Engineer: The target is an anti-sigma regulatory factor, a Ser/Thr protein kinase from [Clostridium] aminophilum: MKELRVTSNVENIPSVKNFVLSELENLGCTERLAMQMKMAVDELFANISFYAYDSGAGPVTVQFDFEETSSAAVLTFIDEGKPYNPLEAEEPDVELEAELRPIGGLGIFLVRNLMDDMLYEYKDGRNILTLKKYTLVPS

The starting binder is a nanobody: QVQLQESGGGLVQAGGSLRLSCKASGIVSEIDNITWYRQAPGKERELVALITSGGRGGTVDSVKGRFTISRDNVQNTVYLEMNNLKPEDTAVYYCNADIKRIRREYWGQGTQVTVSS

A model of the two together, with the target as the first chain:
Amino acid sequence: MKELRVTSNVENIPSVKNFVLSELENLGCTERLAMQMKMAVDELFANISFYAYDSGAGPVTVQFDFEETSSAAVLTFIDEGKPYNPLEAEEPDVELEAELRPIGGLGIFLVRNLMDDMLYEYKDGRNILTLKKYTLVPS
Amino acid sequence: QVQLQESGGGLVQAGGSLRLSCKASGIVSEIDNITWYRQAPGKERELVALITSGGRGGTVDSVKGRFTISRDNVQNTVYLEMNNLKPEDTAVYYCNADIKRIRREYWGQGTQVTVSS
Repeated sequence: MKELRVTSNVENIPSVKNFVLSELENLGCTERLAMQMKMAVDELFANISFYAYDSGAGPVTVQFDFEETSSAAVLTFIDEGKPYNPLEAEEPDVELEAELRPIGGLGIFLVRNLMDDMLYEYKDGRNILTLKKYTLVPS
Repeated sequence: QVQLQESGGGLVQAGGSLRLSCKASGIVSEIDNITWYRQAPGKERELVALITSGGRGGTVDSVKGRFTISRDNVQNTVYLEMNNLKPEDTAVYYCNADIKRIRREYWGQGTQVTVSS
């Protein structure tokens, strides 16, 4: 398991993306997985940046791991902000006008459908969001 | 397996519209998502839009309000309606189908969209 600790400022998104991409490169991942994980970083870190800390920035821990038993890349975002489960956000309605949709909802909808699993937990004052994507294709 | 065939690309002036189609054949009932990606020359392939088997779709923010994704379950075809096109939309557009149960994804061959100023 590898870890990066940053503040929730959006200026840190490139550093988080580079961290995740470096770990995926070390695993020899496909271009598809790298692109999907970059999108997940963009959406999920931005949500933390804008919503987790009311009047400033706060700590964000990004963890990357590889589950050998399932051959899955695992990406975890941890913040100490107010409790917020992005998986409980109202799913976008394709019939709504763009300006009427909740901000951030379309990004989470996309990430959720691209990942193989997403789990949210609030524990010990921390929001913990885990994403999983399988890297092997069973025959 | 799944085969995907894109169509509807071409040359269009800025401000114009195009409708891309992605027709799926094979084991289409198991597809979880159909996704449109695009790749401009010298750039990485990027996600544009996704639609689920249940018909819920969405786009990335950069094309929000200009692109719409929809599907026709009778024809097994997914559409990308592209309005108010800009030169930066110039790319090869690819559709992708993913079947999570078997951990497989499938790509079409791509269709070129060129937006002139």

Where do they meet?

Analyst: Numbering each chain sequentially, the binder's framework and CDR2 rest against target Met35, Met39, Phe109 and Leu114, all in helices. CDR1 reaches target Asn113, while CDR3 spans target Arg32, Asp116, Tyr134 and the loop around Val137. These structures and all effects on binding are a prediction model's best guesses, not measurements.

Engineer: Each trial alters the template, the best design so far. Is binding enhanced by leucine in place of Arg56 and phenylalanine in place of Gly57? Both old residues touch target Phe109, the glycine faintly, and Arg56 forms a salt bridge with target Glu91.

Analyst: No, predicted binding is greatly diminished. The leucine meets target Pro92 and Phe109, and the phenylalanine target Ala98. The salt bridge goes and binder Thr52 leaves Phe109, which may outweigh those contacts.

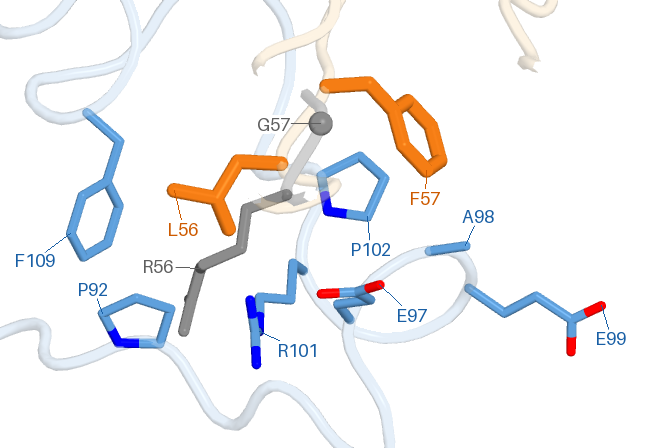
Leucine in place of Arg56 and phenylalanine in place of Gly57, old side chains gray and new orange, with target Pro92, Ala98 and Phe109 in blue. Throughout, dashed lines are the polar contacts of just the one model drawn; only those that persist from model to model count as bonds in the text.

Engineer: What would you expect from glutamine in place of Leu50 and isoleucine in place of Thr59? Leu50 lies against target Phe109, Asn113 and Leu114, while Thr59 grazes target Leu106 and Leu110.

Analyst: Expect much weaker binding. The glutamine touches target Leu110 and hydrogen-bonds to Asn113, but the isoleucine finds no lasting partner. An amide may suit this greasy patch poorly, though either swap could be responsible.

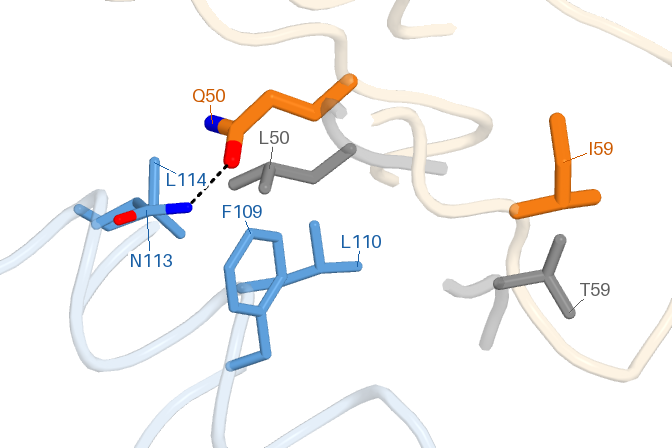
Glutamine in place of Leu50 and isoleucine in place of Thr59, with target Leu110 and Asn113.

Engineer: In CDR3, Ile102 brushes target Val137 and Arg104 rests on it. Is tyrosine in place of each a downgrade?

Analyst: Yes, a predicted downgrade. Binder Tyr102 only skims target Val137 and Pro138, and Tyr104 repeats the arginine's contact. The contacts don't explain the loss.

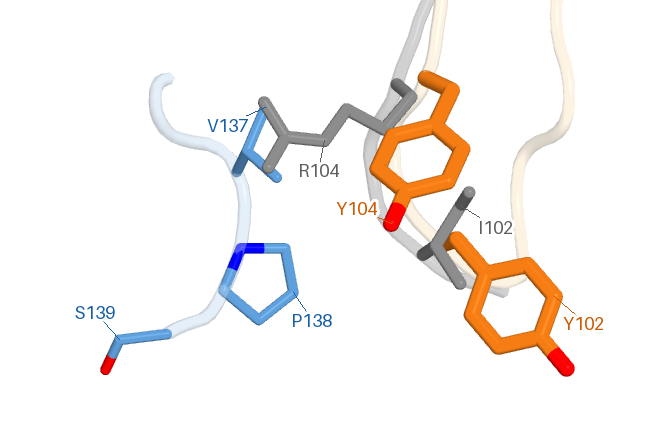
Tyrosines in place of Ile102 and Arg104, with target Val137, Pro138 and Ser139.

Engineer: Lys100 in CDR3 hydrogen-bonds to the target backbone at Asn113, Leu114 and Met115, and pairs with target Asp116 near the like-charged Lys133. Would proline in its place change binding?

Analyst: Yes, it is modelled to bind far more weakly. Proline has neither charge nor a hydrogen-bond donor, and here it finds no stable contact, so the lysine's bonds probably go without adequate replacement.

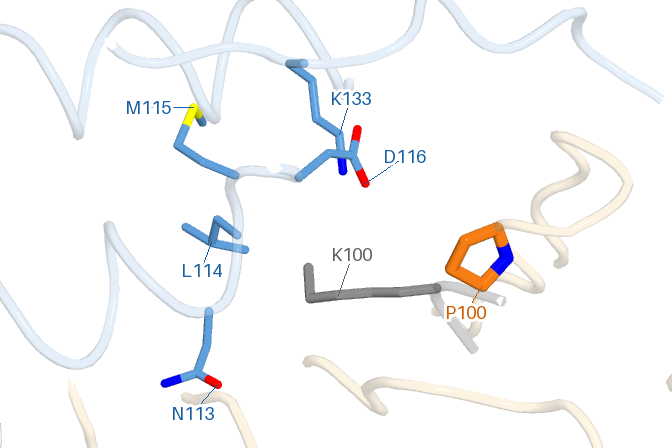
Proline in place of Lys100, with target Asn113, Asp116 and Lys133.

Engineer: Would methionine in place of Thr35 and leucine in place of Arg103 be worth keeping? Thr35 in CDR1 has no regular partner, and Arg103 in CDR3 leans on target Tyr134 and Val137.

Analyst: No, computed binding declines sharply. The new methionine grazes target Arg32, Gln36 and Leu114, and the leucine lies along target Tyr134 to Leu136. The pose shifts and binder Lys100 loses bonds to the target backbone, a possible cause that can't be pinned on one swap.

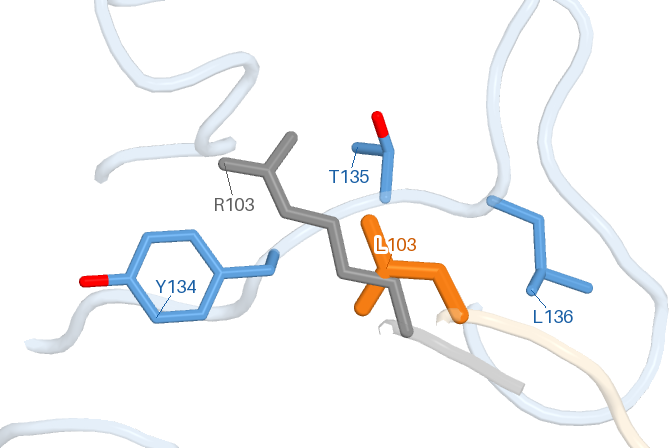
Leucine in place of Arg103, the old binder overlaid on the new pose, with target Tyr134, Thr135 and Leu136.

Engineer: Asp98 in CDR3 makes no consistent target contact. Is binding lost with glutamate in its place?

Analyst: No, a gain is predicted, and this becomes the template. Glu98 forms salt bridges with target Arg32 and Lys133. The extra carbon probably provides the reach, outweighing the nearby negative charge of target Asp116 and binder Lys100's lost bridge to it.

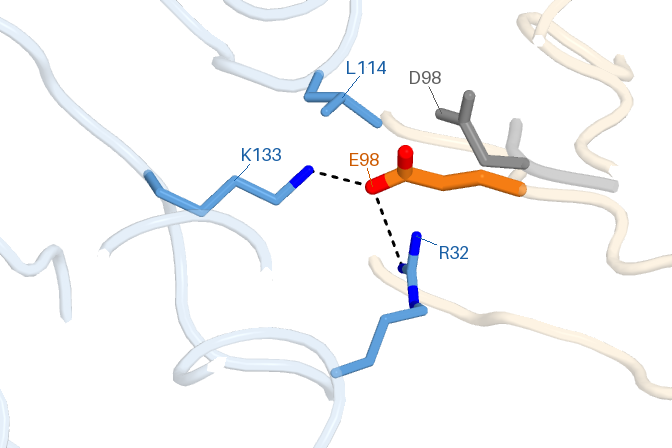
Glutamate in place of Asp98, with target Arg32 and Lys133.

Engineer: Binder Lys100 still bonds to the target backbone at Asn113 and Met115. Does proline in its place enhance binding on this template?

Analyst: No, predicted binding is diminished. The proline only brushes target Asp116, Tyr134 and Leu136. Binder Tyr37 and Glu98 gain hydrogen bonds to target Gln36, apparently too little compensation.

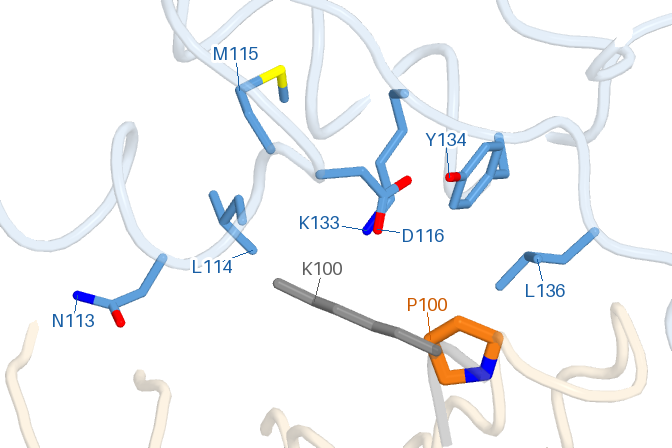
Proline in place of Lys100, with target Asp116, Tyr134 and Leu136.

Engineer: What would you expect from tyrosines in place of Leu50 and Glu98? The leucine touches target Phe109, Asn113 and Leu114, and the glutamate bridges target Arg32 and Lys133.

Analyst: Expect far weaker binding. Tyr50 meets target Leu110 and Asn113, and Tyr98 meets target Asp116 and Leu136. Losing the salt bridges is a likely cost, though the bulk at binder position 50 may also matter.

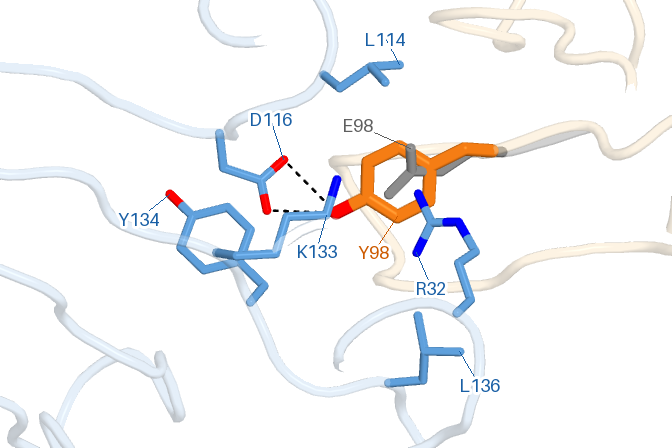
Tyrosine in place of Glu98, with target Arg32, Asp116, Lys133 and Leu136.

Engineer: Binder Arg103 now rests on target Tyr134 and Val137, with hydrogen bonds to Thr135 and the Val137 backbone. Is tyrosine in its place a downgrade?

Analyst: Yes, a large one in the prediction. The ring keeps only target Tyr134. That suggests this loop needs the hydrogen bonding that a long, flexible arginine allows.

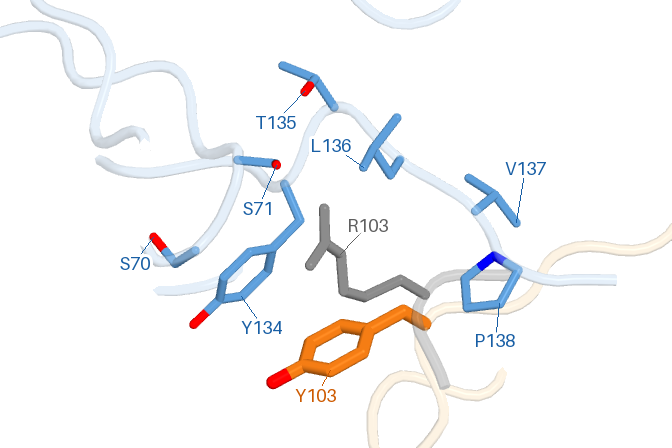
Tyrosine in place of Arg103, with target Tyr134, Thr135 and Val137.

Engineer: Would leucine in place of Asn33, in CDR1, together with proline in place of Lys100 change binding? Both old residues bond to the backbone of target Asn113, and the lysine also to Met115.

Analyst: Yes, the pair is modelled to bind more strongly and joins the template. Leu33 settles against target Leu114, and Pro100 skims target Leu136. The pose shifts, bringing binder Tyr37 to target Gln36 and binder Leu50 from target Phe109 to Leu110. Proline alone loses on the same template, so the leucine makes the difference, though it is untested without proline. Perhaps releasing both polar anchors lets the binder reseat.

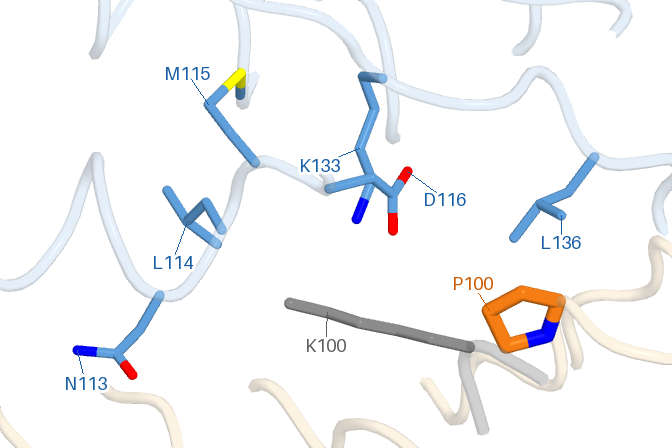
Proline in place of Lys100, with target Asn113, Leu114 and Leu136.

Engineer: Gly58 in CDR2 hardly reaches target Leu110. Would valine in its place be worth keeping?

Analyst: Yes, predicted binding improves, and it enters the template. Val58 nestles against target Phe109, Leu110 and Asn113, plausibly covering hydrophobic surface that glycine leaves open. Binder Arg103 and Arg104 also gain hydrogen bonds to the target's loop, though Leu33 leaves target Leu114.

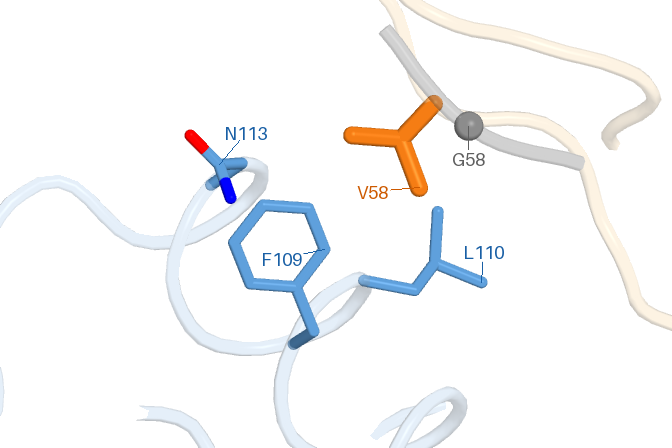
Valine in place of Gly58, with target Phe109, Leu110 and Asn113.

Engineer: Binder Arg104 touches target Val137 and bonds to the Pro138 backbone. Is binding lost with lysine in its place?

Analyst: No, it's predicted to be preserved, and the template stays. The lysine only grazes target Leu136 to Ser139, so the arginine's particular contacts seem dispensable.

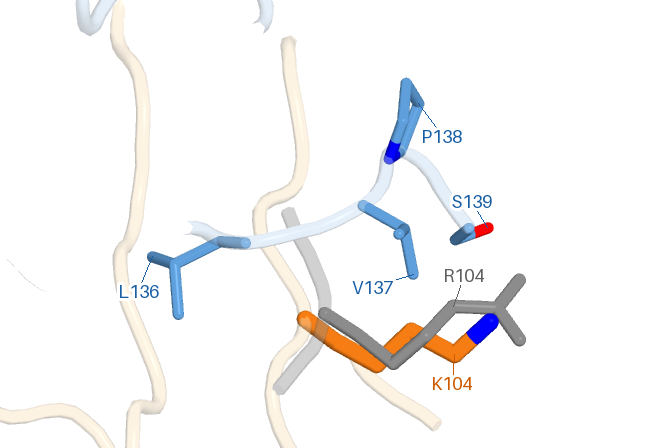
Lysine in place of Arg104, with target Leu136 to Ser139.

Engineer: Binder Pro100 now sits against target Tyr134. Is binding enhanced by lysine in place of Pro100?

Analyst: No, computed binding is greatly diminished. Lysine regains bonds to target Asn113, Met115 and Asp116, but lies near the positive Lys133. Binder Val58 loses its packing with target Asn113, and binder Glu98 with target Arg32. Lysine apparently suits the earlier arrangement and proline this one.

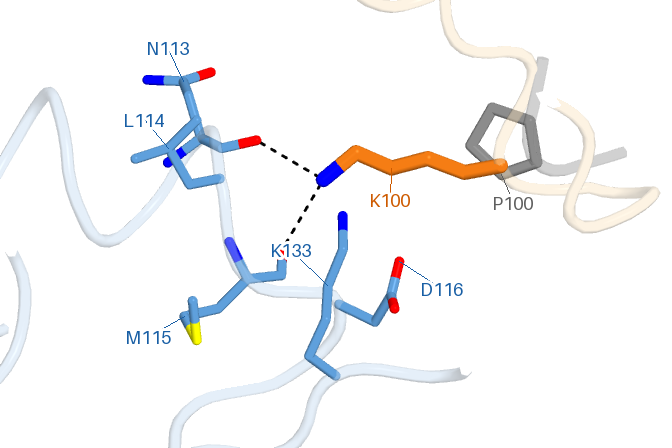
Lysine in place of Pro100, the old binder overlaid on the new pose, with target Asn113, Asp116 and Lys133.

Engineer: What would you expect from alanine in place of Leu50, which now contacts target Leu110, Asn113 and Leu114?

Analyst: Expect roughly unchanged binding, so the template keeps leucine. The alanine's backbone bonds to target Asn113, while binder Leu33 and Thr52 pick up target Leu114 and Asn113, possibly making up for the smaller side chain.

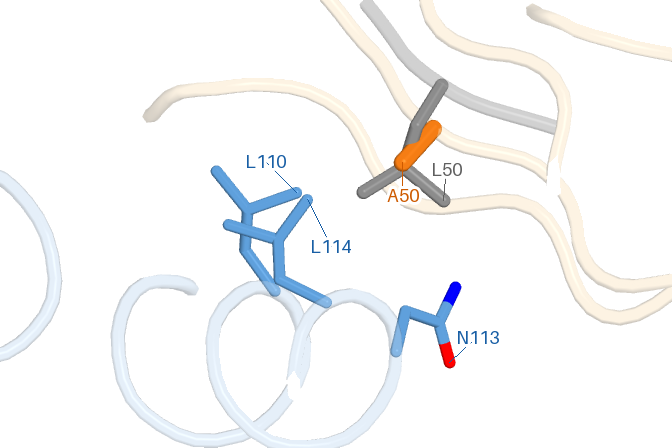
Alanine in place of Leu50, with target Leu110, Asn113 and Leu114.

Engineer: Binder Asp32 in CDR1 sits near the like-charged target Asp116. Is asparagine in its place a downgrade?

Analyst: No, essentially a lateral move in the prediction, and it isn't adopted. The neutral amide brushes target Asp116, suggesting that the repulsion costs little.

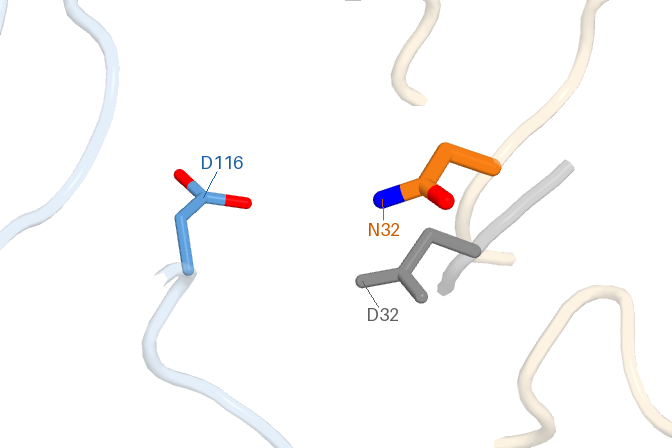
Asparagine in place of Asp32, with target Asp116.

Engineer: Which design is best overall?

Analyst: The one carrying Leu33, Val58, Glu98 and Pro100, with a confidently modelled interface and far better predicted binding than the start: QVQLQESGGGLVQAGGSLRLSCKASGIVSEIDLITWYRQAPGKERELVALITSGGRGVTVDSVKGRFTISRDNVQNTVYLEMNNLKPEDTAVYYCNAEIPRIRREYWGQGTQVTVSS

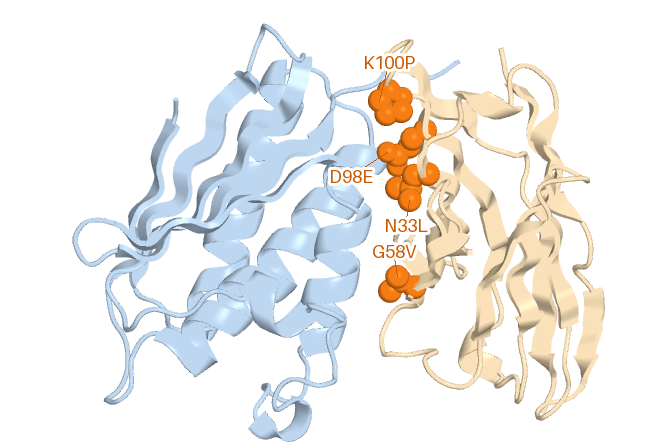
The final complex, target pale blue and binder pale orange, with side chains that differ from the start as orange spheres.

Engineer: What does this target want from a binder?

Analyst: The predictions favor nonpolar cover for its helices: binder Leu47, Leu50 and Val58 over the patch around target Leu110, and binder Tyr37 and Trp107 on target Met35. In CDR3 they favor an acid long enough to reach target Arg32 and Lys133 from position 98, alongside binder Glu105, and arginine at 103 to bond with target Thr135. Proline at 100 is favored only once leucine occupies 33.

Alanine at binder position 50, lysine at 104 and asparagine at 32 appear tolerated. The predictions argue against tyrosine at 103 and against restoring Lys100 after the pose shifts. Less certainly, since those swaps come paired, they disfavor glutamine or tyrosine at 50 and aromatic rings at 57, 98, 102 and 104.